Student: The site on this AbiEi antitoxin C-terminal domain-containing protein, from Candidatus Dojkabacteria, mixes exposed greasy side chains with charges of both signs. How does a 73-residue minibinder cover the first without stranding the second? Here are the sequences.

Target: MKYIDIQNNLRNLGVFTLNDIRMLDPDFREPALNDWLNNGWIKRIRRFWYADSSFNPEGYDYFFIANKIYSPSYISLESALSHYGFIPETTLQITSVSTRKTNLFDTQFGVFSYQSIKNNLYFGYEVIENNDRPFTLATPEKAILDYLYLHSEITGIEDLKGLRFNREIINSVVGKEKFNTYLNQFDNLELNNRYNILQEYLNA

Starting binder: MYDYEEVFEKFSKELSEKQTEKLKRRIMFRPPLLKYPQEQYLKENPNATYEEFEQYMRQLFKILLQPIDDDDD

Folding the sequences together gives this model.
């Protein structure tokens, strides 16, 4: 099967693997994939993940990429905090949480990082529509809690100063019913201590 | 009318919970991933029996369960 025969189908996936190609051609052989790369018809995102050469992600397409190339995962941490307006800066890295090992991919589309979390803490995310490229994203509550949980360097107010939290926006979320429900589900003393530090920061 | 969703329900009963979750993750939000091969198969095999269609779709689900990378669960 020639690339031109399946190009539109692969473009509609956005990003794809050898397994995805084999869905259209079960007998597809890996040497042909290398030919497509050498011809410039497809490009590599990271090991095992490809896109058509015309793939040009914009805006939230980067969250879709992050969600696909290392699964299971959801957008959280700084990328989610920025998305909700809790912090003023747009991150250059796309930050995610995963039940897989902590990892990072430096790609032509940017840097994608993943922090490992225990299976029982893999909750509090939602599917967000983005045309044909949806993604999973932590809720506002879970984005804050994931950040506090995974940042053991937070031992005092000074450790939060650099983030420049928007007090009005973050106060609309912390301490509410859903936030407290998720906090209690972590059942974690160190997280509660860091939340106390955050509350002290917000009141200062 | 032949439908890969019916085959998915039957096939998933044969899987462990871990395999079922992996398969769901790989097809979630990518309906063209299964819809296109189904359409292609039926176009190329207009006289296929349901059993032949089912075996074809089961083959595709097995392909989707294959590891993508070295540490893929």
């Amino acid at each position: 099967m020639k690339y031109i025969d399946i190009q539109n189908n692969l473009r509609n996936l956005g990003v794809f693997t050898l397994n995805d190609i084999r869905m259209l051609d079960p007998d597809f052989r890996e040497p042909a994939l290398n030919d497509w790369l050498n011809n410039g018809w497809i490009k590599r995102i990271r090991r095992f993940w490809y896109a058509d050469s015309s793939f040009n992600p914009e805006g939230y397409d980067y969250f879709f990429i992050a969600n696909k190339i290392y699964s299971p995962s959801y957008i959280s941490l700084e990328s989610a905090l920025s998305h909700y307006g809790f912090i003023p800066e747009t991150t250059l890295q796309i930050t995610s949480v995963s039940t897989r090992k902590t990892n990072l991919f430096d790609t032509q589309f940017g840097v994608f990082s993943y922090q490992s979390i225990k299976n029982n803490l893999y909750f509090g995310y939602e599917v967000i529509e983005n045309n044909d490229r949806p993604f999973t994203l932590a809720t506002p509550e879970k984005a804050i809690l994931d950040y506090l949980y995974l940042h053991s360097e937070i031992t005092g107010i000074e450790d939060l100063k650099g983030l420049r939290f928007n007090r009005e926006i973050i106060n609309s979320v912390v301490g509410k019913e859903k936030f407290n429900t998720y906090l209690n589900q972590f059942d974690n003393l160190e997280l509660n201590n860091r939340y106390n530090i955050l509350q002290e920061y917000l009141n200062a | 009318m032949y439908d890969y969703e019916e085959v998915f329900e039957k096939f998933s009963k044969e899987l462990s919970e871990k395999q079922t979750e992996k398969l769901k993750r790989r097809i979630m939000f990518r309906p063209p991933l299964l819809k296109y091969p189904q359409e292609q198969y039926l176009k190329e095999n207009p006289n296929a029996t349901y059993e032949e269609f089912e075996q074809y779709m089961r083959q595709l689900f097995k392909i989707l369960l294959q590891p993508i990378d070295d540490d893929d669960d």

Tutor: It begins with its second and third helices over a patch around the target's L13 and M23, and an acidic tail beside basic loops. These structures and their effects on binding are computed, not measured, and may be mistaken.

Student: What happens with binder R30→K in the second helix and Q66→S in the tail?

Tutor: Predicted affinity is much lower, and the variant cannot be placed reliably. R30 lay against target L13 and paired with D20, though near the positive K68, while Q66 made a backbone hydrogen bond to target N19. Either substitution could be responsible.

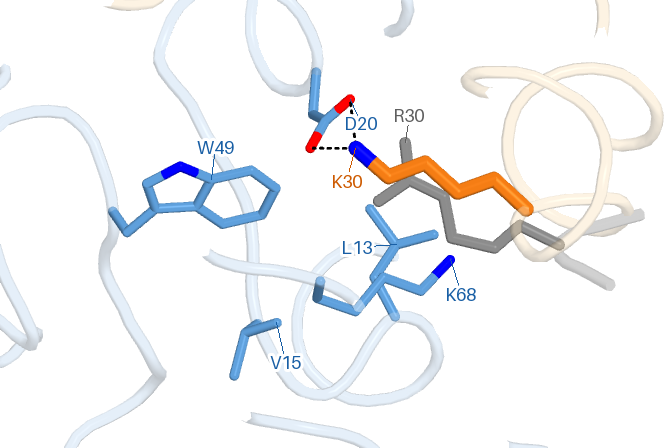
R30→K near target L13, D20 and K68, with the old side chain gray, the new one orange and target residues blue. Dashes in these pictures mark polar contacts in a single prediction; the text follows the consensus of the predictions, so the two can differ.

Student: And R30→S alone?

Tutor: That is expected to help, and it becomes the current lead. Serine hydrogen-bonds to target K68, and binder R26 takes over the salt bridge to D20. A small, neutral side chain probably relieves repulsion from K68.

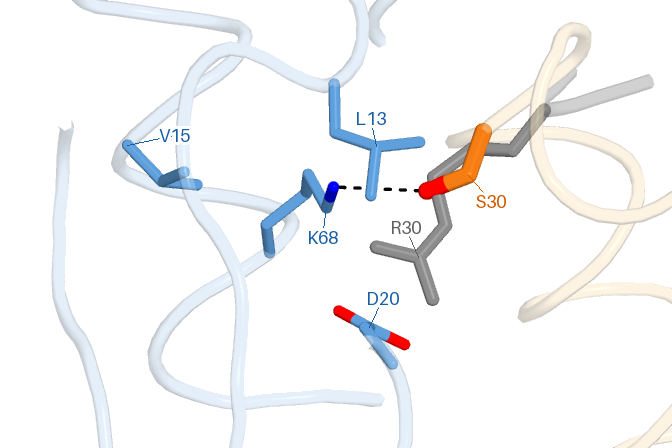
R30→S beside target D20 and K68.

Student: How about P37→L, L60→A and I68→D?

Tutor: Predicted affinity is about the same, so the lead stands. Position 37 moves from target L24 to M23, alanine hardly reaches M23, and aspartate gives up isoleucine's contacts with target T17 and W49. Gains and losses may cancel.

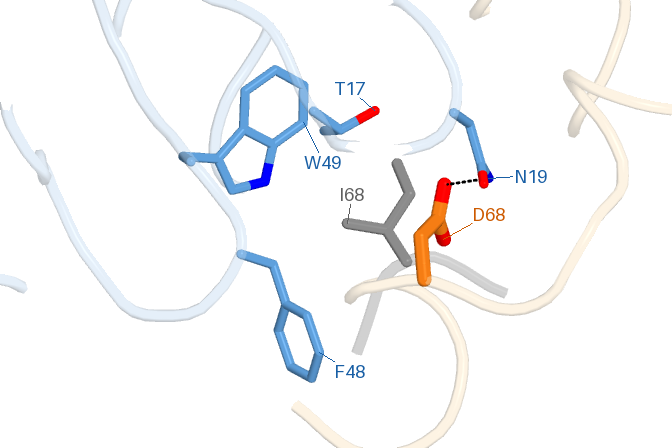
I68→D near target T17, N19 and W49.

Student: What of F29→H, L34→Y and P67→L?

Tutor: The variant is far less likely to bind, by the model, and has no dependable placement. F29 rested against target N67, P134, F135 and T136, L34 touched M23, and P67 only grazed N19. Histidine may be too polar for that surface, but it is not tested alone.

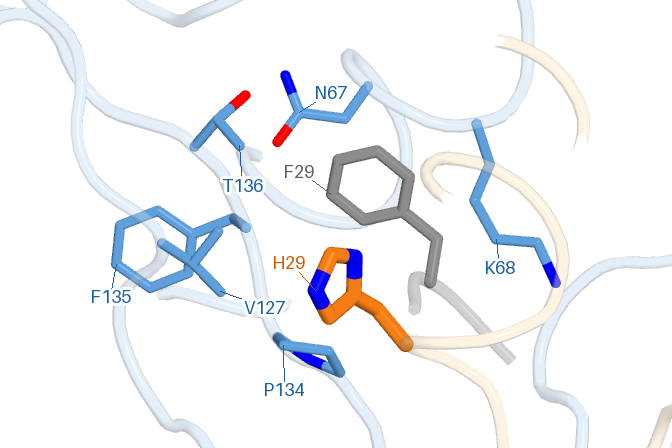
F29→H near target N67, P134 and F135, with the variant laid onto the earlier design's pose.

Student: Suppose we take P32→V, Y36→L and I68→M.

Tutor: Together they are expected to hurt. Valine keeps target L13 and adds D132, and leucine still meets N9, but methionine only brushes T17 and W49. Binder F29 also leaves target P134 and F135. Looser packing could explain the decline.

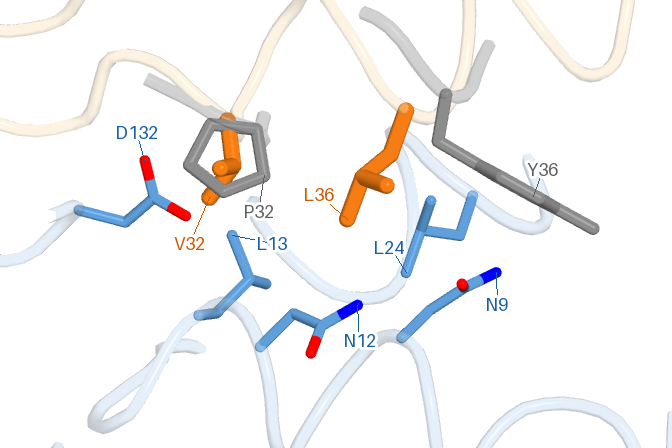
Y36→L and P32→V near target N9, L13 and D132.

Student: What does D69→S do in the tail?

Tutor: It is expected to reduce affinity sharply. Serine still touches target F48, but the salt bridges to R46 and R100 vanish, as does binder D71's bridge to K101. The negative charge appears to anchor the tail.

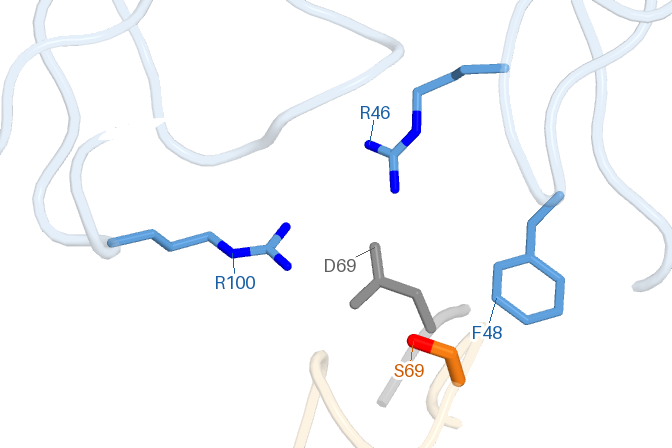
D69→S among target R46, F48 and R100.

Student: And D71→G?

Tutor: Again, predicted affinity is much lower. The bridge to target K101 goes, and glycine makes no lasting contact. Binder D70 now pairs with target R46 and R100 while D69 loses R46, so rearranging the remaining acids apparently cannot compensate.

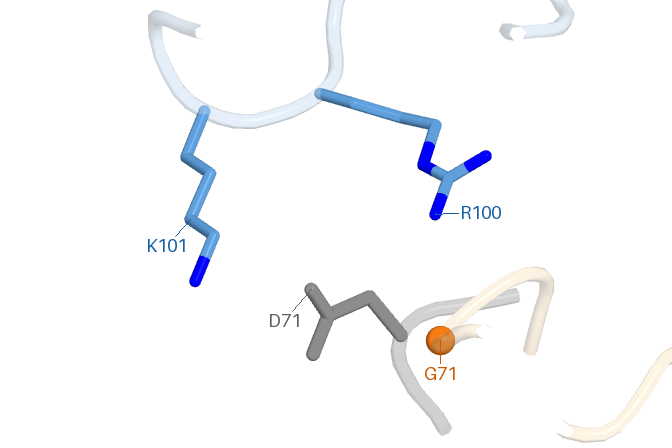
D71→G beside target R100 and K101.

Student: What about E5→K in the first helix?

Tutor: It is essentially tied by the score and is not kept. Neither side chain contacts the target steadily, which probably explains why reversing the charge matters so little.

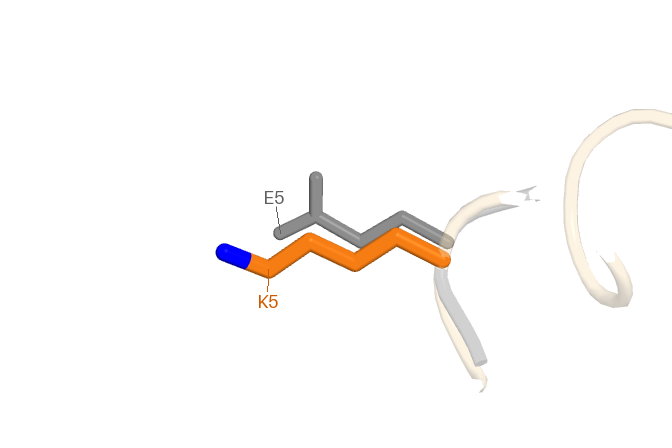
E5→K, with no target residue close enough to be drawn.

Student: How do R25→E, M28→L and L60→I fare?

Tutor: They are expected to hurt badly, leaving the binder's position uncertain. R25 hydrogen-bonded to target S71 and lay against P72, M28 touched V127, and L60 touched M23. The charge reversal is the most drastic change chemically, but its share is unknown.

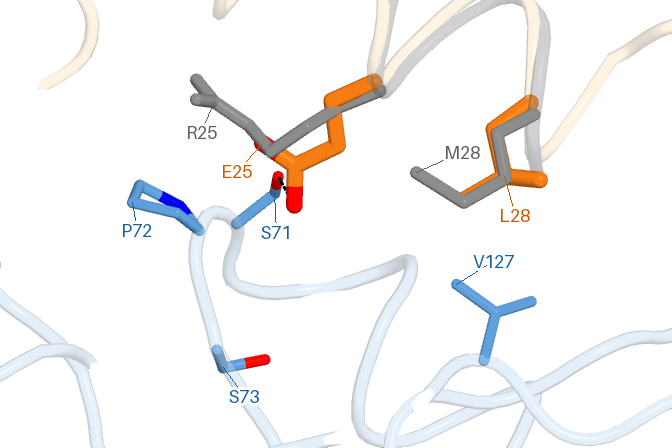
R25→E and M28→L near target S71, P72 and V127.

Student: Then R26→Y, S30→E and D71→I?

Tutor: This variant is far inferior by the score, with no trustworthy arrangement of the complex. It replaces the partners of target D20, K68 and K101. Glutamate might seem suited to K68, but D20 is also nearby, and losing D71 could suffice to explain the result.

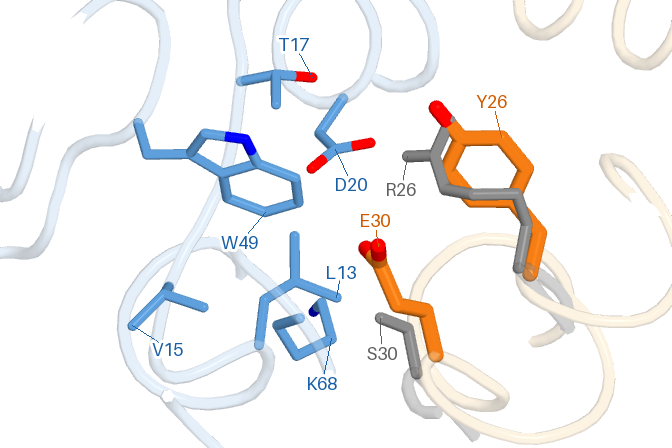
S30→E and R26→Y near target D20 and K68.

Student: What about Y36→F with I63→E in the third helix?

Tutor: Predicted affinity is much higher, making this the current lead. The binder shifts, and phenylalanine reaches target M1, I6 and L24 as well as N9. Glutamate keeps M23 but loses N19 and R22, and binder R25 leaves target S71 and P72. Dropping the hydroxyl may let the ring settle among greasy neighbors, though neither substitution is isolated.

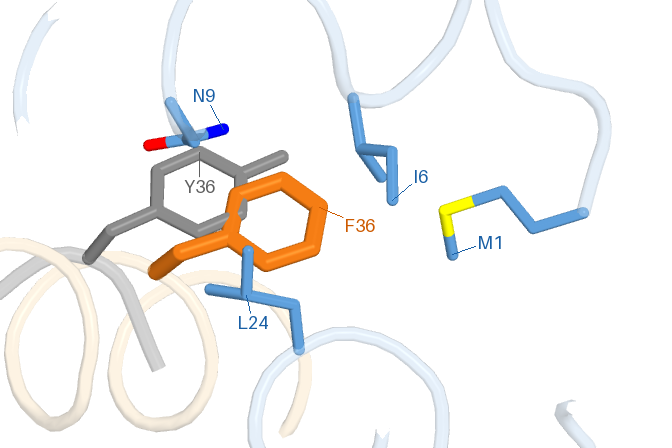
Y36→F among target M1, I6, N9 and L24.

Student: And F36→Y, P37→L and E63→I?

Tutor: These are expected to enhance affinity further, and they are carried forward. The binder shifts again. Tyrosine touches target N9 and L24, isoleucine regains N19 and R22, and binder R25 returns to S71 and P72. Leucine sits against target M23, which proline scarcely reached.

With the reversions, this differs from the R30→S lead only by P37→L, so leucine earns the gain over that design, plausibly by covering M23. Its benefit may earlier have been masked by L60→A and I68→D.

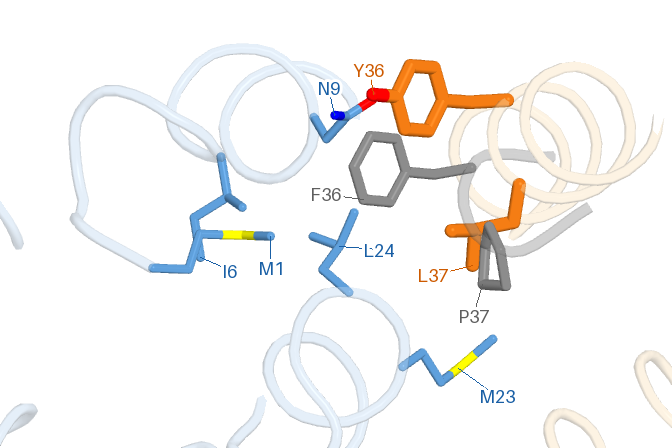
F36→Y and P37→L near target N9, M23 and L24.

Student: What comes of L33→W with D71→Y?

Tutor: By the model, binding is much less likely. Tryptophan keeps leucine's contacts with target L13, D20, M23 and L24, adds N9 and L10, and hydrogen-bonds to the backbone of D20. Tyrosine, however, loses the K101 salt bridge. That loss may outweigh the added packing, or the larger ring may itself fit poorly.

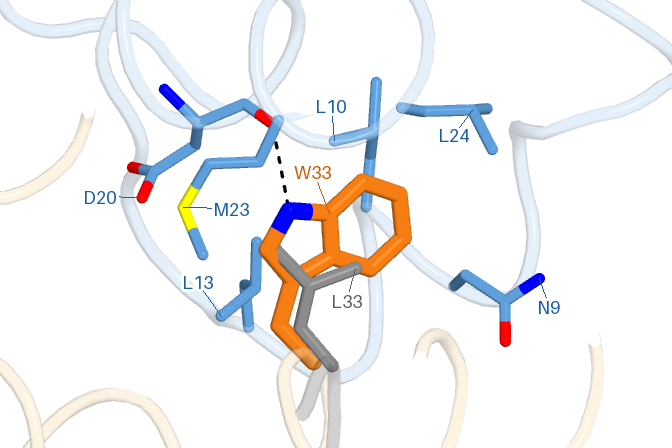
L33→W among target L10, L13, D20, M23 and L24.

Student: How about P32→E and D70→Q?

Tutor: The pair is expected to reduce affinity greatly. Proline rested against target D132, where glutamate now puts negative beside negative. Glutamine loses aspartate's salt bridge to target R47. Both changes look electrostatically unfavorable, and their effects cannot be separated.

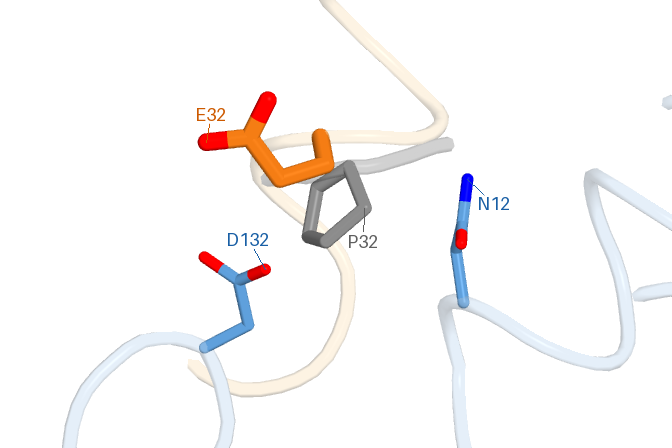
P32→E near target N12 and D132.

Student: And L64→M with D69→L?

Tutor: Predicted affinity is far lower. Methionine preserves the contact with target M23. Leucine at 69 touches target F48 but cannot pair with R46 or R100, and binder D71 loses K101. The resemblance to D69→S points to the missing charge.

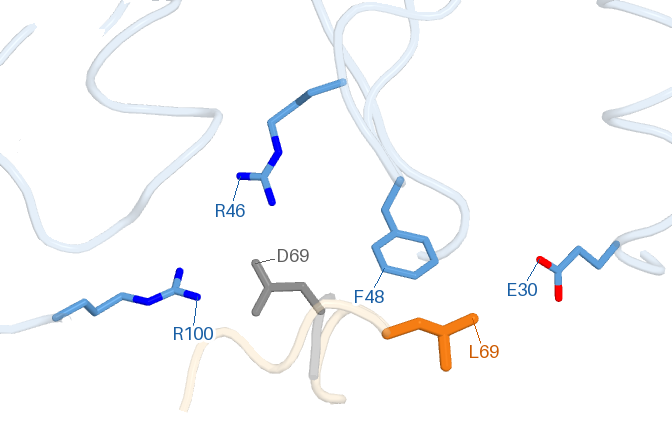
D69→L near target R46, F48 and R100.

Student: What does D69→I do by itself?

Tutor: It too is expected to hurt severely. The same salt bridges disappear, although binder I68 and D70 gain contact with target F48 and D70 makes a backbone hydrogen bond to R100. Neither a small polar residue nor a greasy one seems able to replace this acid.

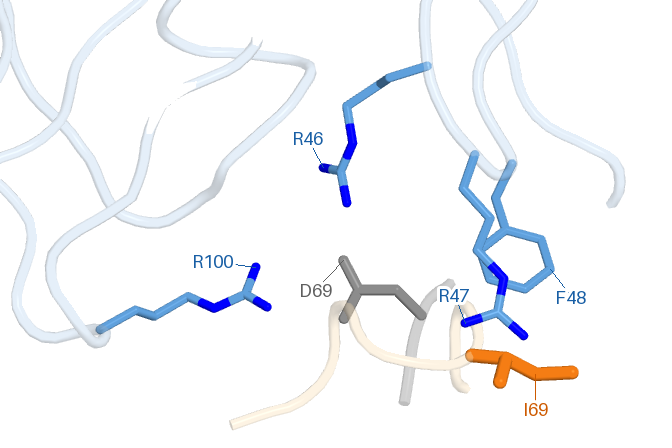
D69→I near target R46, F48 and R100.

Student: What about R25→K and D71→H?

Tutor: The result is far inferior by the score. Lysine keeps target P72 but loses the S71 hydrogen bond, and histidine only skims R100 and K101. Every variant lacking D71 fares poorly, so lysine's own cost remains unclear.

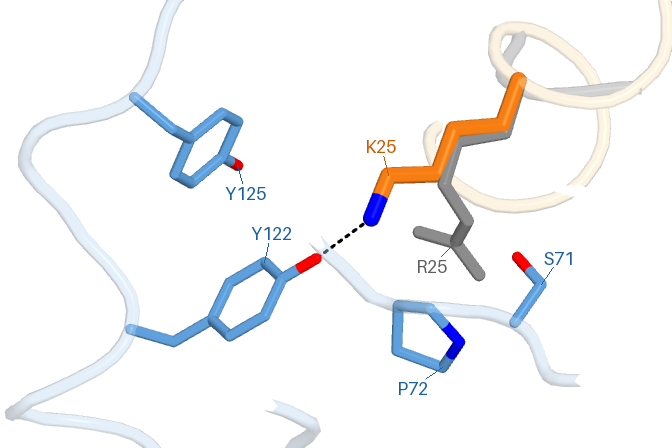
R25→K beside target S71 and P72.

Student: Which design comes out best overall?

Tutor: The one carrying R30→S and P37→L. Its modelled interface is confident, and its predicted affinity is much higher than the starting binder's.

Final binder: MYDYEEVFEKFSKELSEKQTEKLKRRIMFSPPLLKYLQEQYLKENPNATYEEFEQYMRQLFKILLQPIDDDDD

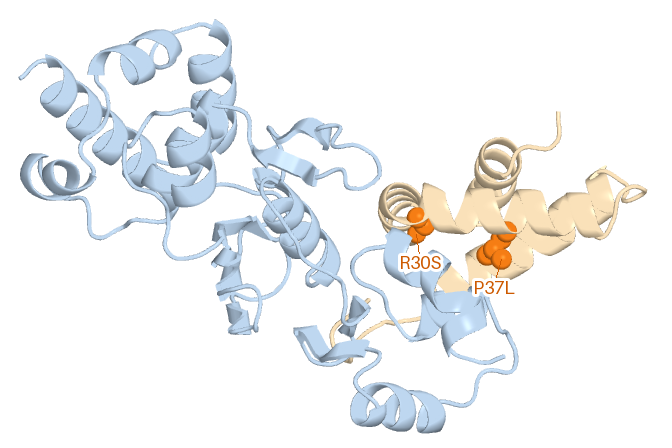
The whole final complex, with the target pale blue, the binder pale orange and side chains that differ from the start as orange spheres.

Student: So what does this target want from a binder?

Tutor: The predictions favor greasy cover for target M23 and its neighbors, supplied by binder L33, L34, L37, L60, I63 and L64. They favor an aromatic ring at binder 36, tyrosine or phenylalanine, and a small, neutral residue at 30, near target K68. Binder R25, M28, F29 and I68 extend the interface, though their individual importance is untested.

Most clearly, they favor an acidic tail, with D69 facing target R46 and R100, D71 facing K101 and, less certainly, D70 facing R47. Avoid neutralizing those aspartates, even for extra packing, and be wary of placing like charges beside target K68 or D132.